# Designing a helical binder against a MIP18 family-like domain: a study in successive mutations

A tryptophan is the most distinctive residue of this binding site, set among methionines, other nonpolar side chains and a short run of exposed loop backbone. The site belongs to a MIP18 family-like domain-containing protein from the Bacteria candidate phyla, and the chain shown may be only one domain of it.

Target sequence: MRTEEEVIEILQMIIDPEVAMDIWTLGLVRKINIIDEKNICFVITYTSQMCPAGPAIQEAIRNEMLNIGFEHATIEVTFDPPWTMPEALKTMMGL

The tryptophan is Trp83. Near it lie the loop residues Pro17 to Met21 and Thr47 to Pro52, then Met85, and finally the C-terminal stretch from Leu89 to Leu95, which offers Met93, Leu95 and the charged Lys90.

The binder is a minibinder of 93 residues that meets the target with two helices.

Starting binder sequence: NKKKKKDKDPDEEREKDKRLAKRLKKLLEHNIKKLIKNIKELKRIERKMKKGGASKELREEYDSVAERIEIHIEIIIFLFNAYVKVKKRLASQ

In silico complex, binder last:
Amino acid sequence: MRTEEEVIEILQMIIDPEVAMDIWTLGLVRKINIIDEKNICFVITYTSQMCPAGPAIQEAIRNEMLNIGFEHATIEVTFDPPWTMPEALKTMMGL
Amino acid sequence: NKKKKKDKDPDEEREKDKRLAKRLKKLLEHNIKKLIKNIKELKRIERKMKKGGASKELREEYDSVAERIEIHIEIIIFLFNAYVKVKKRLASQ
Repeated sequence: MRTEEEVIEILQMIIDPEVAMDIWTLGLVRKINIIDEKNICFVITYTSQMCPAGPAIQEAIRNEMLNIGFEHATIEVTFDPPWTMPEALKTMMGL
Repeated sequence: NKKKKKDKDPDEEREKDKRLAKRLKKLLEHNIKKLIKNIKELKRIERKMKKGGASKELREEYDSVAERIEIHIEIIIFLFNAYVKVKKRLASQ
């Protein structure tokens, strides 16, 4: 069964084409729920409500989850709370 | 790129800062291009509103593009400040 750390490593490879940064560092992933060996759920957000990159990001998440052995990857999108600049992004840029 | 016992090798730290500066510059260029694209889109919506009136759909489209412009400006300011800090570190070496 995949670990959350393994999933996070993959999320760090998925780029938001609007910003050109990975979706994990941007703080777009709010929840990861590994239900079982076949099923995973995500709660994500975008930097804005009408993000043109949204469909591409969701497709990339689904494809990568299938590539590592999940059969179903469901994605919920929320804007509560709205996106803000995450502290982790500030730390990465300060290095 | 040579590994040493200490993580704070001055030559290695300088090379990391050079790579970071290049990455920050590319990110800035990308986000500035996206900002310009969104400003052009906002102008296009404004022209439609002048010609055909400001329907509810056009007003919502305008607000959406304006929000994206605000977000890109925020990101650009952050990236620029980070870039300046890295360039100042390199200049002091």

In the starting design, helix 1 set Leu27 against the target's Ala20 and Met21, while the side chains of His30 and Asn31 hydrogen-bonded to the target backbone between Pro17 and Val19. Lys34 formed a salt bridge with the target's Glu18. On helix 2, Ile71 and Ile75 packed against Trp83, Phe78 lay among Met85, Leu89, Lys90 and Met93, and the side chain of Arg68 hydrogen-bonded to the backbone of Met50.

Structures and outcomes alike were computed, not measured: a structure prediction model's own assessment of the interface was used to infer what each sequence change did. Each design below was compared with the template, meaning the best design so far.

1. The first design placed glycine in place of Ser64, on helix 2 of the binder. With this mutation, the complex with the target was predicted to form more readily, and the design became the new template. Ser64 had packed against the target's Met50; Gly64, with no side chain, made only marginal contact there. The contacts do not explain the gain, particularly as glycine generally makes a helix less stable.

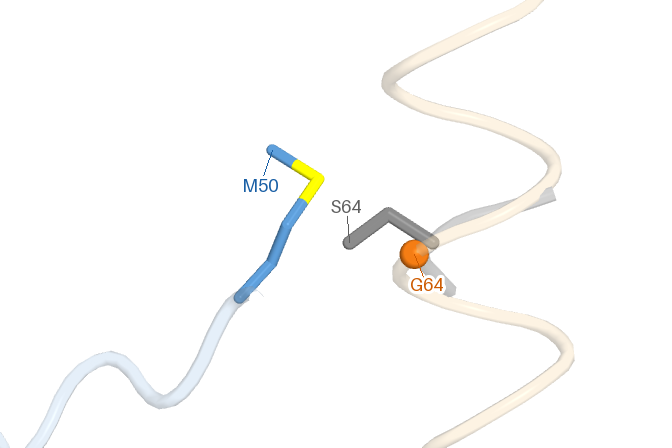
Glycine in place of Ser64 on the binder, with the old side chain in gray, the new residue in orange and the target's Met50 in blue. In every panel, a dashed line is a polar contact in that particular model; a bond that most other predictions lack is treated as absent in the text.

2. The next design carried glutamic acid in place of Arg23, on helix 1. In this variant, the binder's predicted hold on the target was about unchanged, and the template was kept. Arg23 had only grazed the target's Met92, and Glu23 made no lasting contact. The mutation reversed a charge, so the even result suggests that charge at this position counted for little.

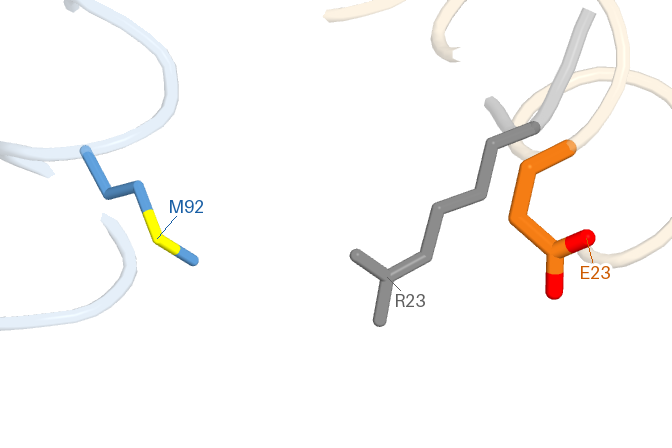
Glutamic acid in place of Arg23 on the binder, shown with the target's Met92.

3. Isoleucine was then placed at position 78 of helix 2, in place of Phe78. Predicted affinity after the mutation stood below that of the template, which was retained. Phe78 had packed against the target's Met85, Leu89, Lys90 and Met93. Ile78 kept Met85 and Lys90 and reached Leu95, but lost the other two. Contacts also disappeared elsewhere: Leu20 with Met93, Ile75 with Trp83, and a hydrogen bond from the side chain of Glu67 to the backbone of Gln49. The smaller side chain, which lacks a ring, probably supported the surrounding interface less well.

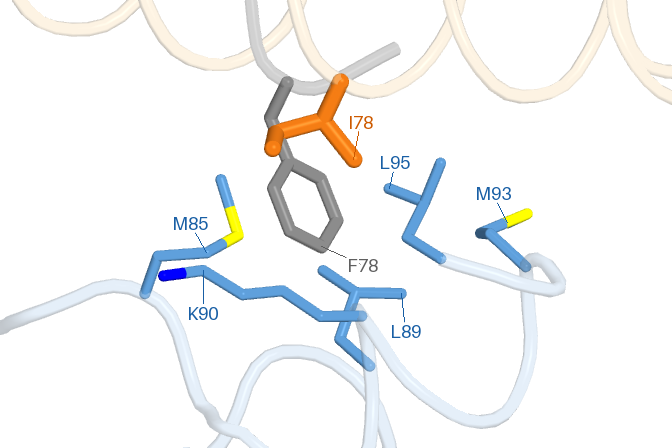
Isoleucine in place of Phe78 on the binder, among the target's Met85, Leu89, Lys90, Met93 and Leu95.

4. Two mutations on helix 2 were combined: alanine in place of Val65 and glutamine in place of Asn81. With both present, the complex was predicted to form more readily, and this design became the template. Residue 65 had no steady contact with the target before or after. Asn81 had none either, while Gln81 just reached Leu95. Phe78, itself unaltered, now packed against Leu95 as well. These modest changes do not account clearly for the gain, and the two mutations were not separated.

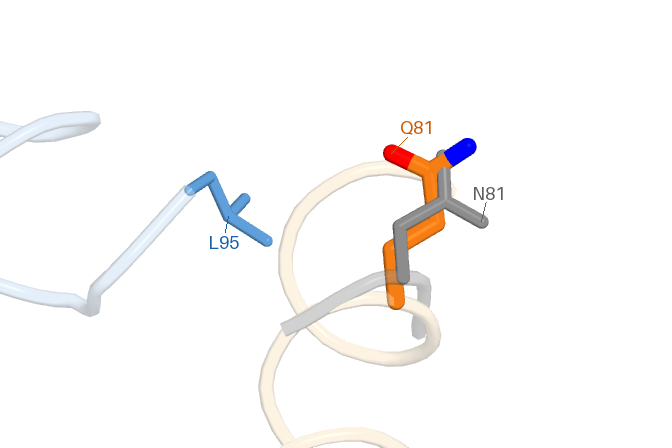
Glutamine in place of Asn81 on the binder, shown with the target's Leu95.

5. The following design combined three mutations on helix 2: aspartic acid in place of Glu67, glycine in place of Phe78 and valine in place of Gln81. In this variant, the binder's predicted hold on the target was far weaker, so the template stood. Asp67 lost the hydrogen bond to the backbone of Gln49 and most of the contact with Ser48. Gly78 retained only traces of contact with Met93 and Leu95. Val81 did pack against Leu95, and Leu79 and Ala82 gained contact with Met93, but Ile75 lost Met85. The loss of the large aromatic side chain probably contributed, though the combination cannot apportion the damage.

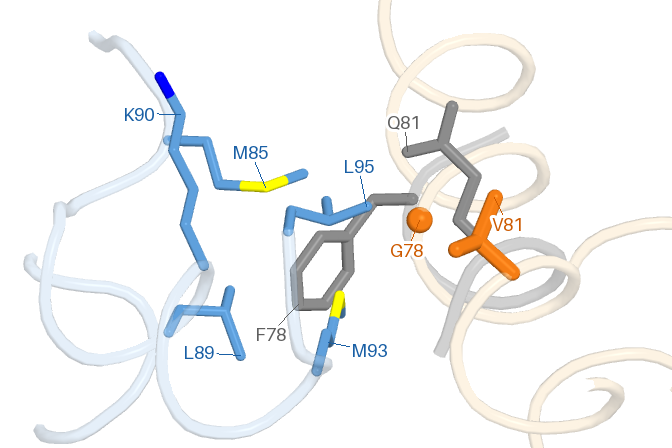
Glycine in place of Phe78 and valine in place of Gln81 on the binder, with the target's Met85, Leu89, Lys90, Met93 and Leu95.

6. Asparagine in place of Glu74 was paired with threonine in place of Phe78, both on helix 2. Predicted affinity after the two mutations stood about level with that of the template, which was not replaced. Residue 74 made slight contact with the target's Met85 in either form. Thr78 kept Met85 and Met93 but gave up Leu89, Lys90 and Leu95, and Ile75 lost Met85. In return, Arg23 packed against Met92, and Leu79 against Met21 and Met93. These new contacts may have offset the losses; the result also shows that a smaller residue at 78 was not always costly in the predictions.

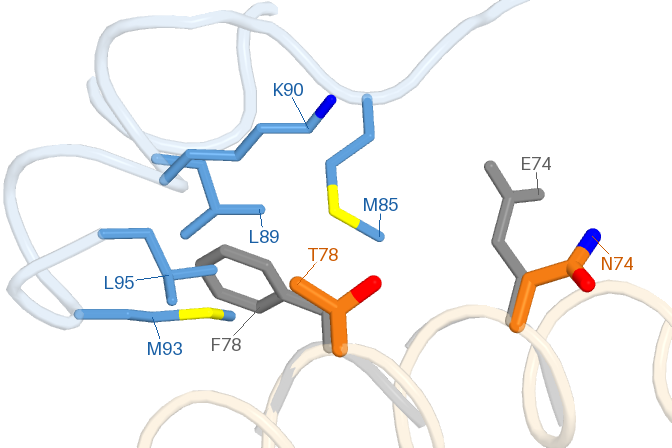
Threonine in place of Phe78 and asparagine in place of Glu74 on the binder, with the target's Met85, Leu89, Lys90, Met93 and Leu95.

7. Here aspartic acid replaced Glu61 and valine replaced Ile75, again on helix 2. With these mutations, the complex was predicted to form less readily, and the template was retained. Residue 61 had no steady contact with the target in either design. Ile75 had packed against Val19, Trp83 and Met85; Val75 kept the first and last but lost Trp83. Valine is the shorter side chain, so reduced cover over the tryptophan is a plausible cause, though the paired mutation leaves this unproven.

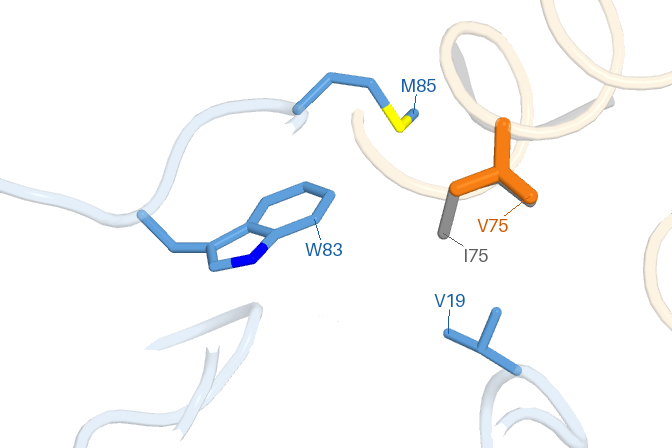
Valine in place of Ile75 on the binder, shown with the target's Val19, Trp83 and Met85.

8. Methionine was tried in place of Arg68 on helix 2. In this variant, the binder's predicted hold on the target was weaker, and the template was kept. The side chain of Arg68 had hydrogen-bonded to the backbone of Met50 and packed against Pro52. Met68 packed against Cys51 instead. Nearby, Glu67 exchanged its hydrogen bond to the Gln49 backbone for one to Ser48, and Ile75 lost Trp83. Methionine's nonpolar side chain probably could not make up for the lost arginine hydrogen bond.

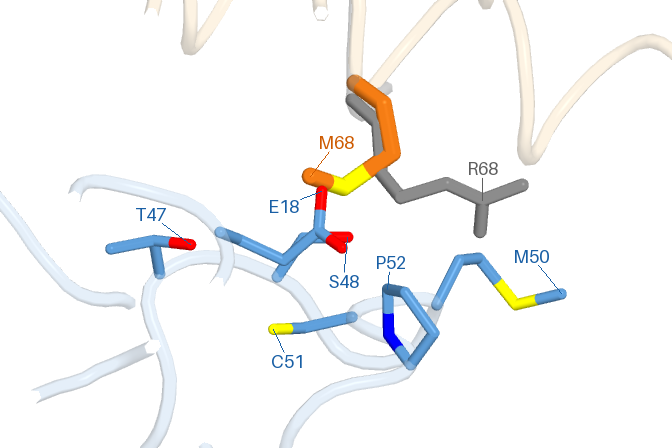
Methionine in place of Arg68 on the binder, near the target's Glu18, Thr47, Ser48, Met50, Cys51 and Pro52.

9. The next mutation put valine in place of Ile71, one of the helix 2 residues facing the tryptophan. Predicted affinity after this change stood about level with that of the template, which remained in use. Ile71 had packed against the target's Thr47 and Trp83; Val71 kept Thr47 alone. Both side chains are nonpolar, and the slightly smaller one was apparently sufficient here.

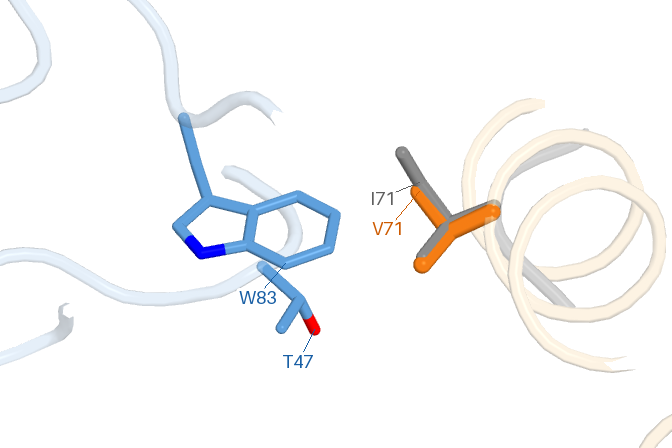
Valine in place of Ile71 on the binder, shown with the target's Thr47 and Trp83.

10. Three mutations were made together: isoleucine in place of Leu27 on helix 1, with glutamine in place of Ile71 and methionine in place of Phe78 on helix 2. With all three, the complex was predicted to form far less readily, and the template was retained. Ile27 kept the target's Met21 but lost Ala20. Gln71 kept Thr47 but lost Trp83. Met78 kept Met85 and Lys90 but lost Leu89, Met93 and Leu95. Nonpolar contact thus shrank at three places, a likely cause that cannot be assigned to any one mutation.

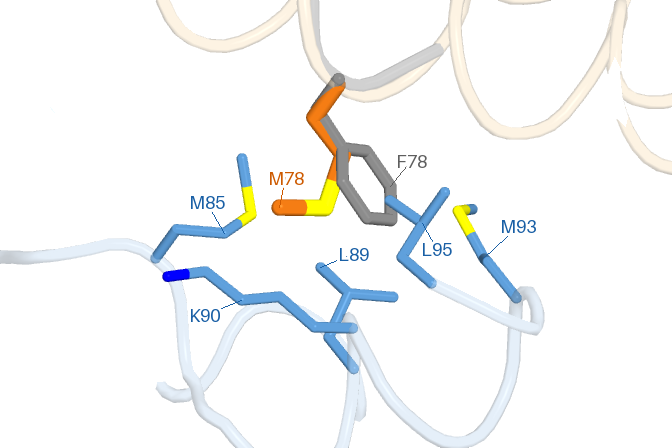
Methionine in place of Phe78 on the binder, among the target's Met85, Leu89, Lys90, Met93 and Leu95.

11. Tryptophan was placed at position 68 of helix 2, in place of Arg68. In this variant, the binder's predicted hold on the target was far weaker, and the template stood. Arg68 had supplied the hydrogen bond to the Met50 backbone and the contact with Pro52. For Trp68 the model gave no arrangement reliable enough to read contacts from. The bulky, uncharged aromatic was probably a poor substitute for arginine.

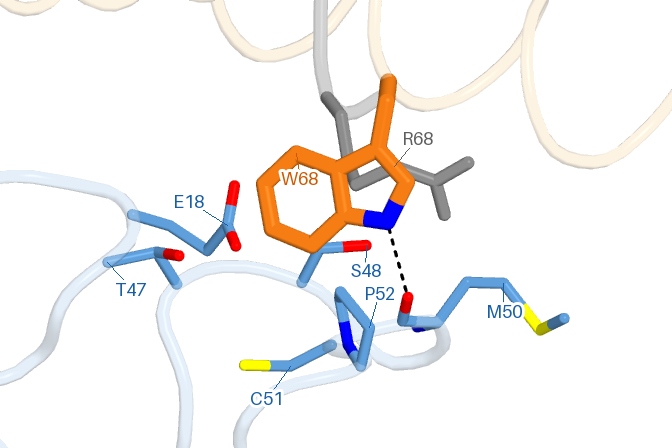
Tryptophan in place of Arg68 on the binder, near the target's Glu18, Thr47, Ser48, Met50, Cys51 and Pro52.

12. Asparagine replaced Lys2, in the loop at the start of the binder. Predicted affinity after the mutation stood about level with that of the template, which was not changed. Neither residue had a steady contact with the target. A positive charge was removed, apparently without consequence this far from the interface.

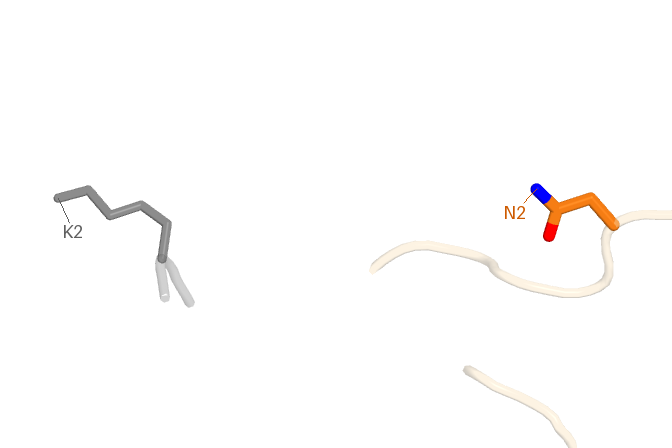
Asparagine in place of Lys2 on the binder, with the old binder laid onto the new pose and no target residue close enough to be drawn.

13. This design combined phenylalanine in place of Leu27 on helix 1 with serine in place of Glu67 and glutamine in place of Lys85 on helix 2. With these mutations, the complex was predicted to form far less readily, and the template was kept. Leu27 had packed against the target's Ala20 and Met21, Glu67 had contacted Ser48 and hydrogen-bonded to the Gln49 backbone, and Lys85 had packed against Leu95. The new placement was too uncertain to show which contacts survived, so the contacts cannot identify the cause.

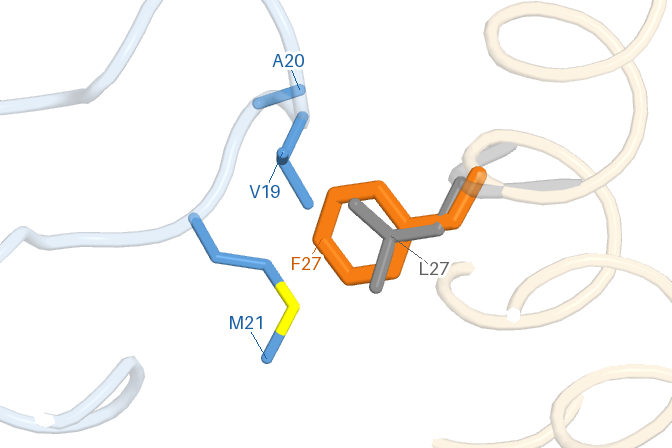
Phenylalanine in place of Leu27 on the binder, laid onto the earlier design's pose, with the target's Val19, Ala20 and Met21.

14. Isoleucine in place of Leu27 was next combined with asparagine in place of Glu67. In this variant, the binder's predicted hold on the target was weaker, and the template was retained. Ile27 again kept Met21 and lost Ala20. Asn67 was left with faint contact to Ser48 and Gln49, without the hydrogen bond that Glu67 had made. Asparagine's shorter side chain may have contributed, but the two mutations were not tested apart.

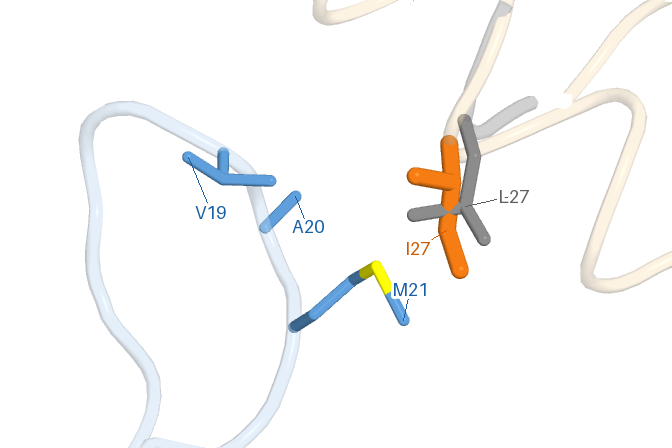
Isoleucine in place of Leu27 on the binder, shown with the target's Val19, Ala20 and Met21.

15. Arginine was introduced in place of Ala82, on helix 2 facing the target's C-terminal stretch. Predicted affinity after the mutation stood far below that of the template, which was kept. Ala82 had packed against Leu95. Arg82 did so too, but it brought a positive charge close to the target's Lys90, and Phe78 lost Met93. Repulsion between like charges is a probable reason, with the added bulk perhaps contributing.

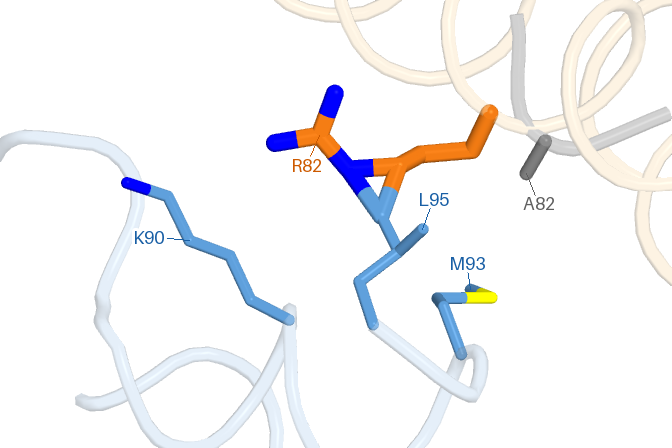
Arginine in place of Ala82 on the binder, near the target's Lys90, Met93 and Leu95.

16. Tyrosine was then placed at position 67 of helix 2, in place of Glu67. With this mutation, the complex was predicted to form far less readily, and the template remained. Tyr67 still packed against the target's Ser48, but the hydrogen bond to the Gln49 backbone was gone. The larger, uncharged side chain was probably a poor replacement for glutamic acid here.

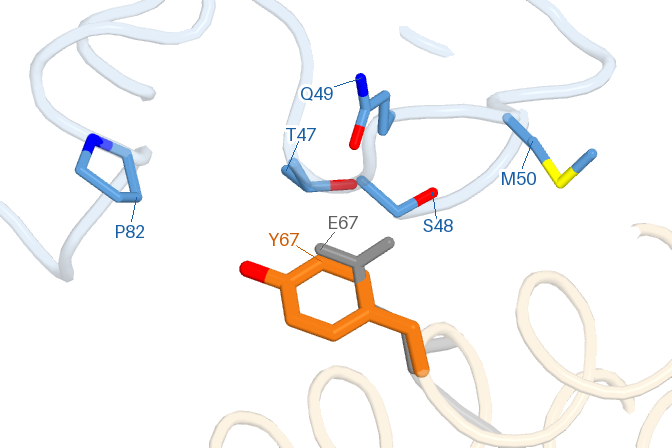
Tyrosine in place of Glu67 on the binder, near the target's Thr47, Ser48, Gln49, Met50 and Pro82.

17. Three mutations were combined: glutamic acid in place of Lys33 on helix 1, with glutamine in place of Glu61 and phenylalanine in place of Leu79 on helix 2. In this variant, the binder's predicted hold on the target was stronger, and the design became the template. Residues 33 and 61 made no steady contact before or after. Leu79 had made none either, but Phe79 packed against the target's Val19 and Met21. That new nonpolar contact may explain the gain, although the other two mutations were never separated from it.

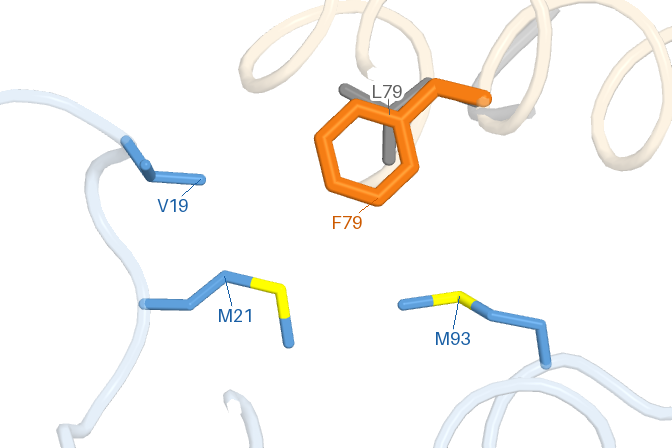
Phenylalanine in place of Leu79 on the binder, shown with the target's Val19, Met21 and Met93.

18. Alanine was placed at position 68 of helix 2, in place of Arg68. Predicted affinity after the mutation stood below that of the template, which was retained. Ala68 made no steady contact, so both the hydrogen bond to the Met50 backbone and the packing on Pro52 were lost. Alanine is too small to replace either, which probably accounts for the result.

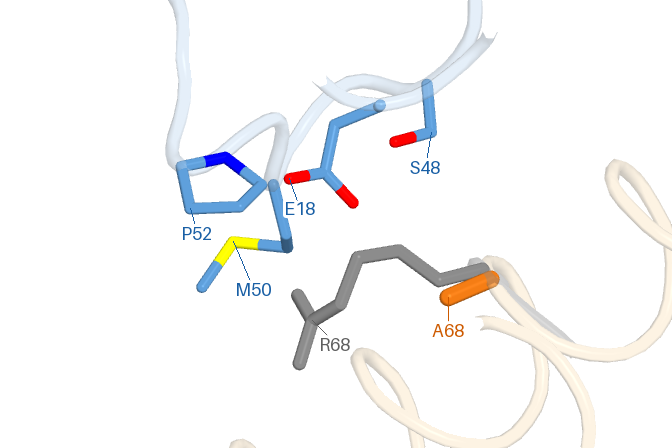
Alanine in place of Arg68 on the binder, near the target's Glu18, Ser48, Met50 and Pro52.

The best design overall was therefore the one that gained Glu33, Gln61 and Phe79, on top of the earlier Gly64, Ala65 and Gln81. It was predicted to bind far better than the starting design, with a confidently modelled interface.

Final binder sequence: NKKKKKDKDPDEEREKDKRLAKRLKKLLEHNIEKLIKNIKELKRIERKMKKGGASKELREQYDGAAERIEIHIEIIIFFFQAYVKVKKRLASQ

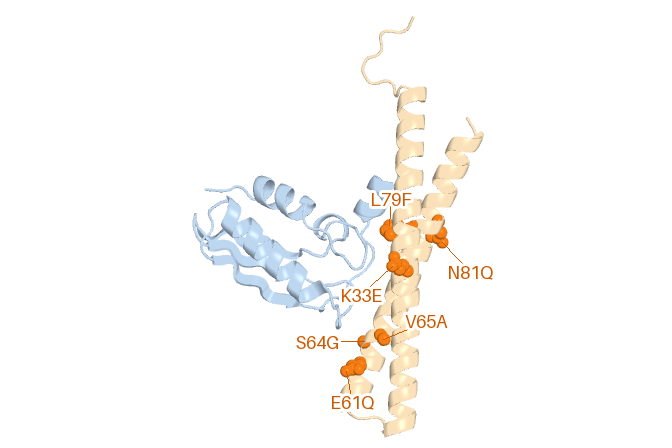
The whole final complex, with the target in pale blue, the binder in pale orange and the side chains that differ from the start as orange spheres.

What the predictions favor for this target is a largely nonpolar surface on two helices, with a few well-placed polar side chains at its edge. On helix 2, Arg68 has the clearest support: methionine, alanine and tryptophan each lowered the predicted affinity when tested alone. Position 67 favors glutamic acid, which can reach the Gln49 backbone; tyrosine alone was strongly unfavorable, and the designs with aspartic acid, serine or asparagine also fared worse, though always alongside other mutations.

Around Trp83, nonpolar side chains are favored. Isoleucine at 75 appears preferable to valine, with the doubt left by a paired mutation, whereas 71 tolerated valine. Against Met85 and the C-terminal stretch, phenylalanine at 78 is the safest choice, since isoleucine alone was worse; yet threonine, paired with another mutation, held level, so the position is not absolute. Phenylalanine at 79 is promising against Val19 and Met21. Leucine at 27 kept contact with Ala20 and Met21, and every design that replaced it did worse, but never through that mutation alone.

Small residues suit position 82, where arginine near Lys90 was strongly unfavorable; added positive charge there is best avoided. Glycine at 64 was favored for reasons the contacts do not reveal. His30, Asn31 and Lys34 kept their polar contacts with the Pro17 to Val19 loop in the final model. They were never mutated, so keeping them is prudent, but their importance remains untested.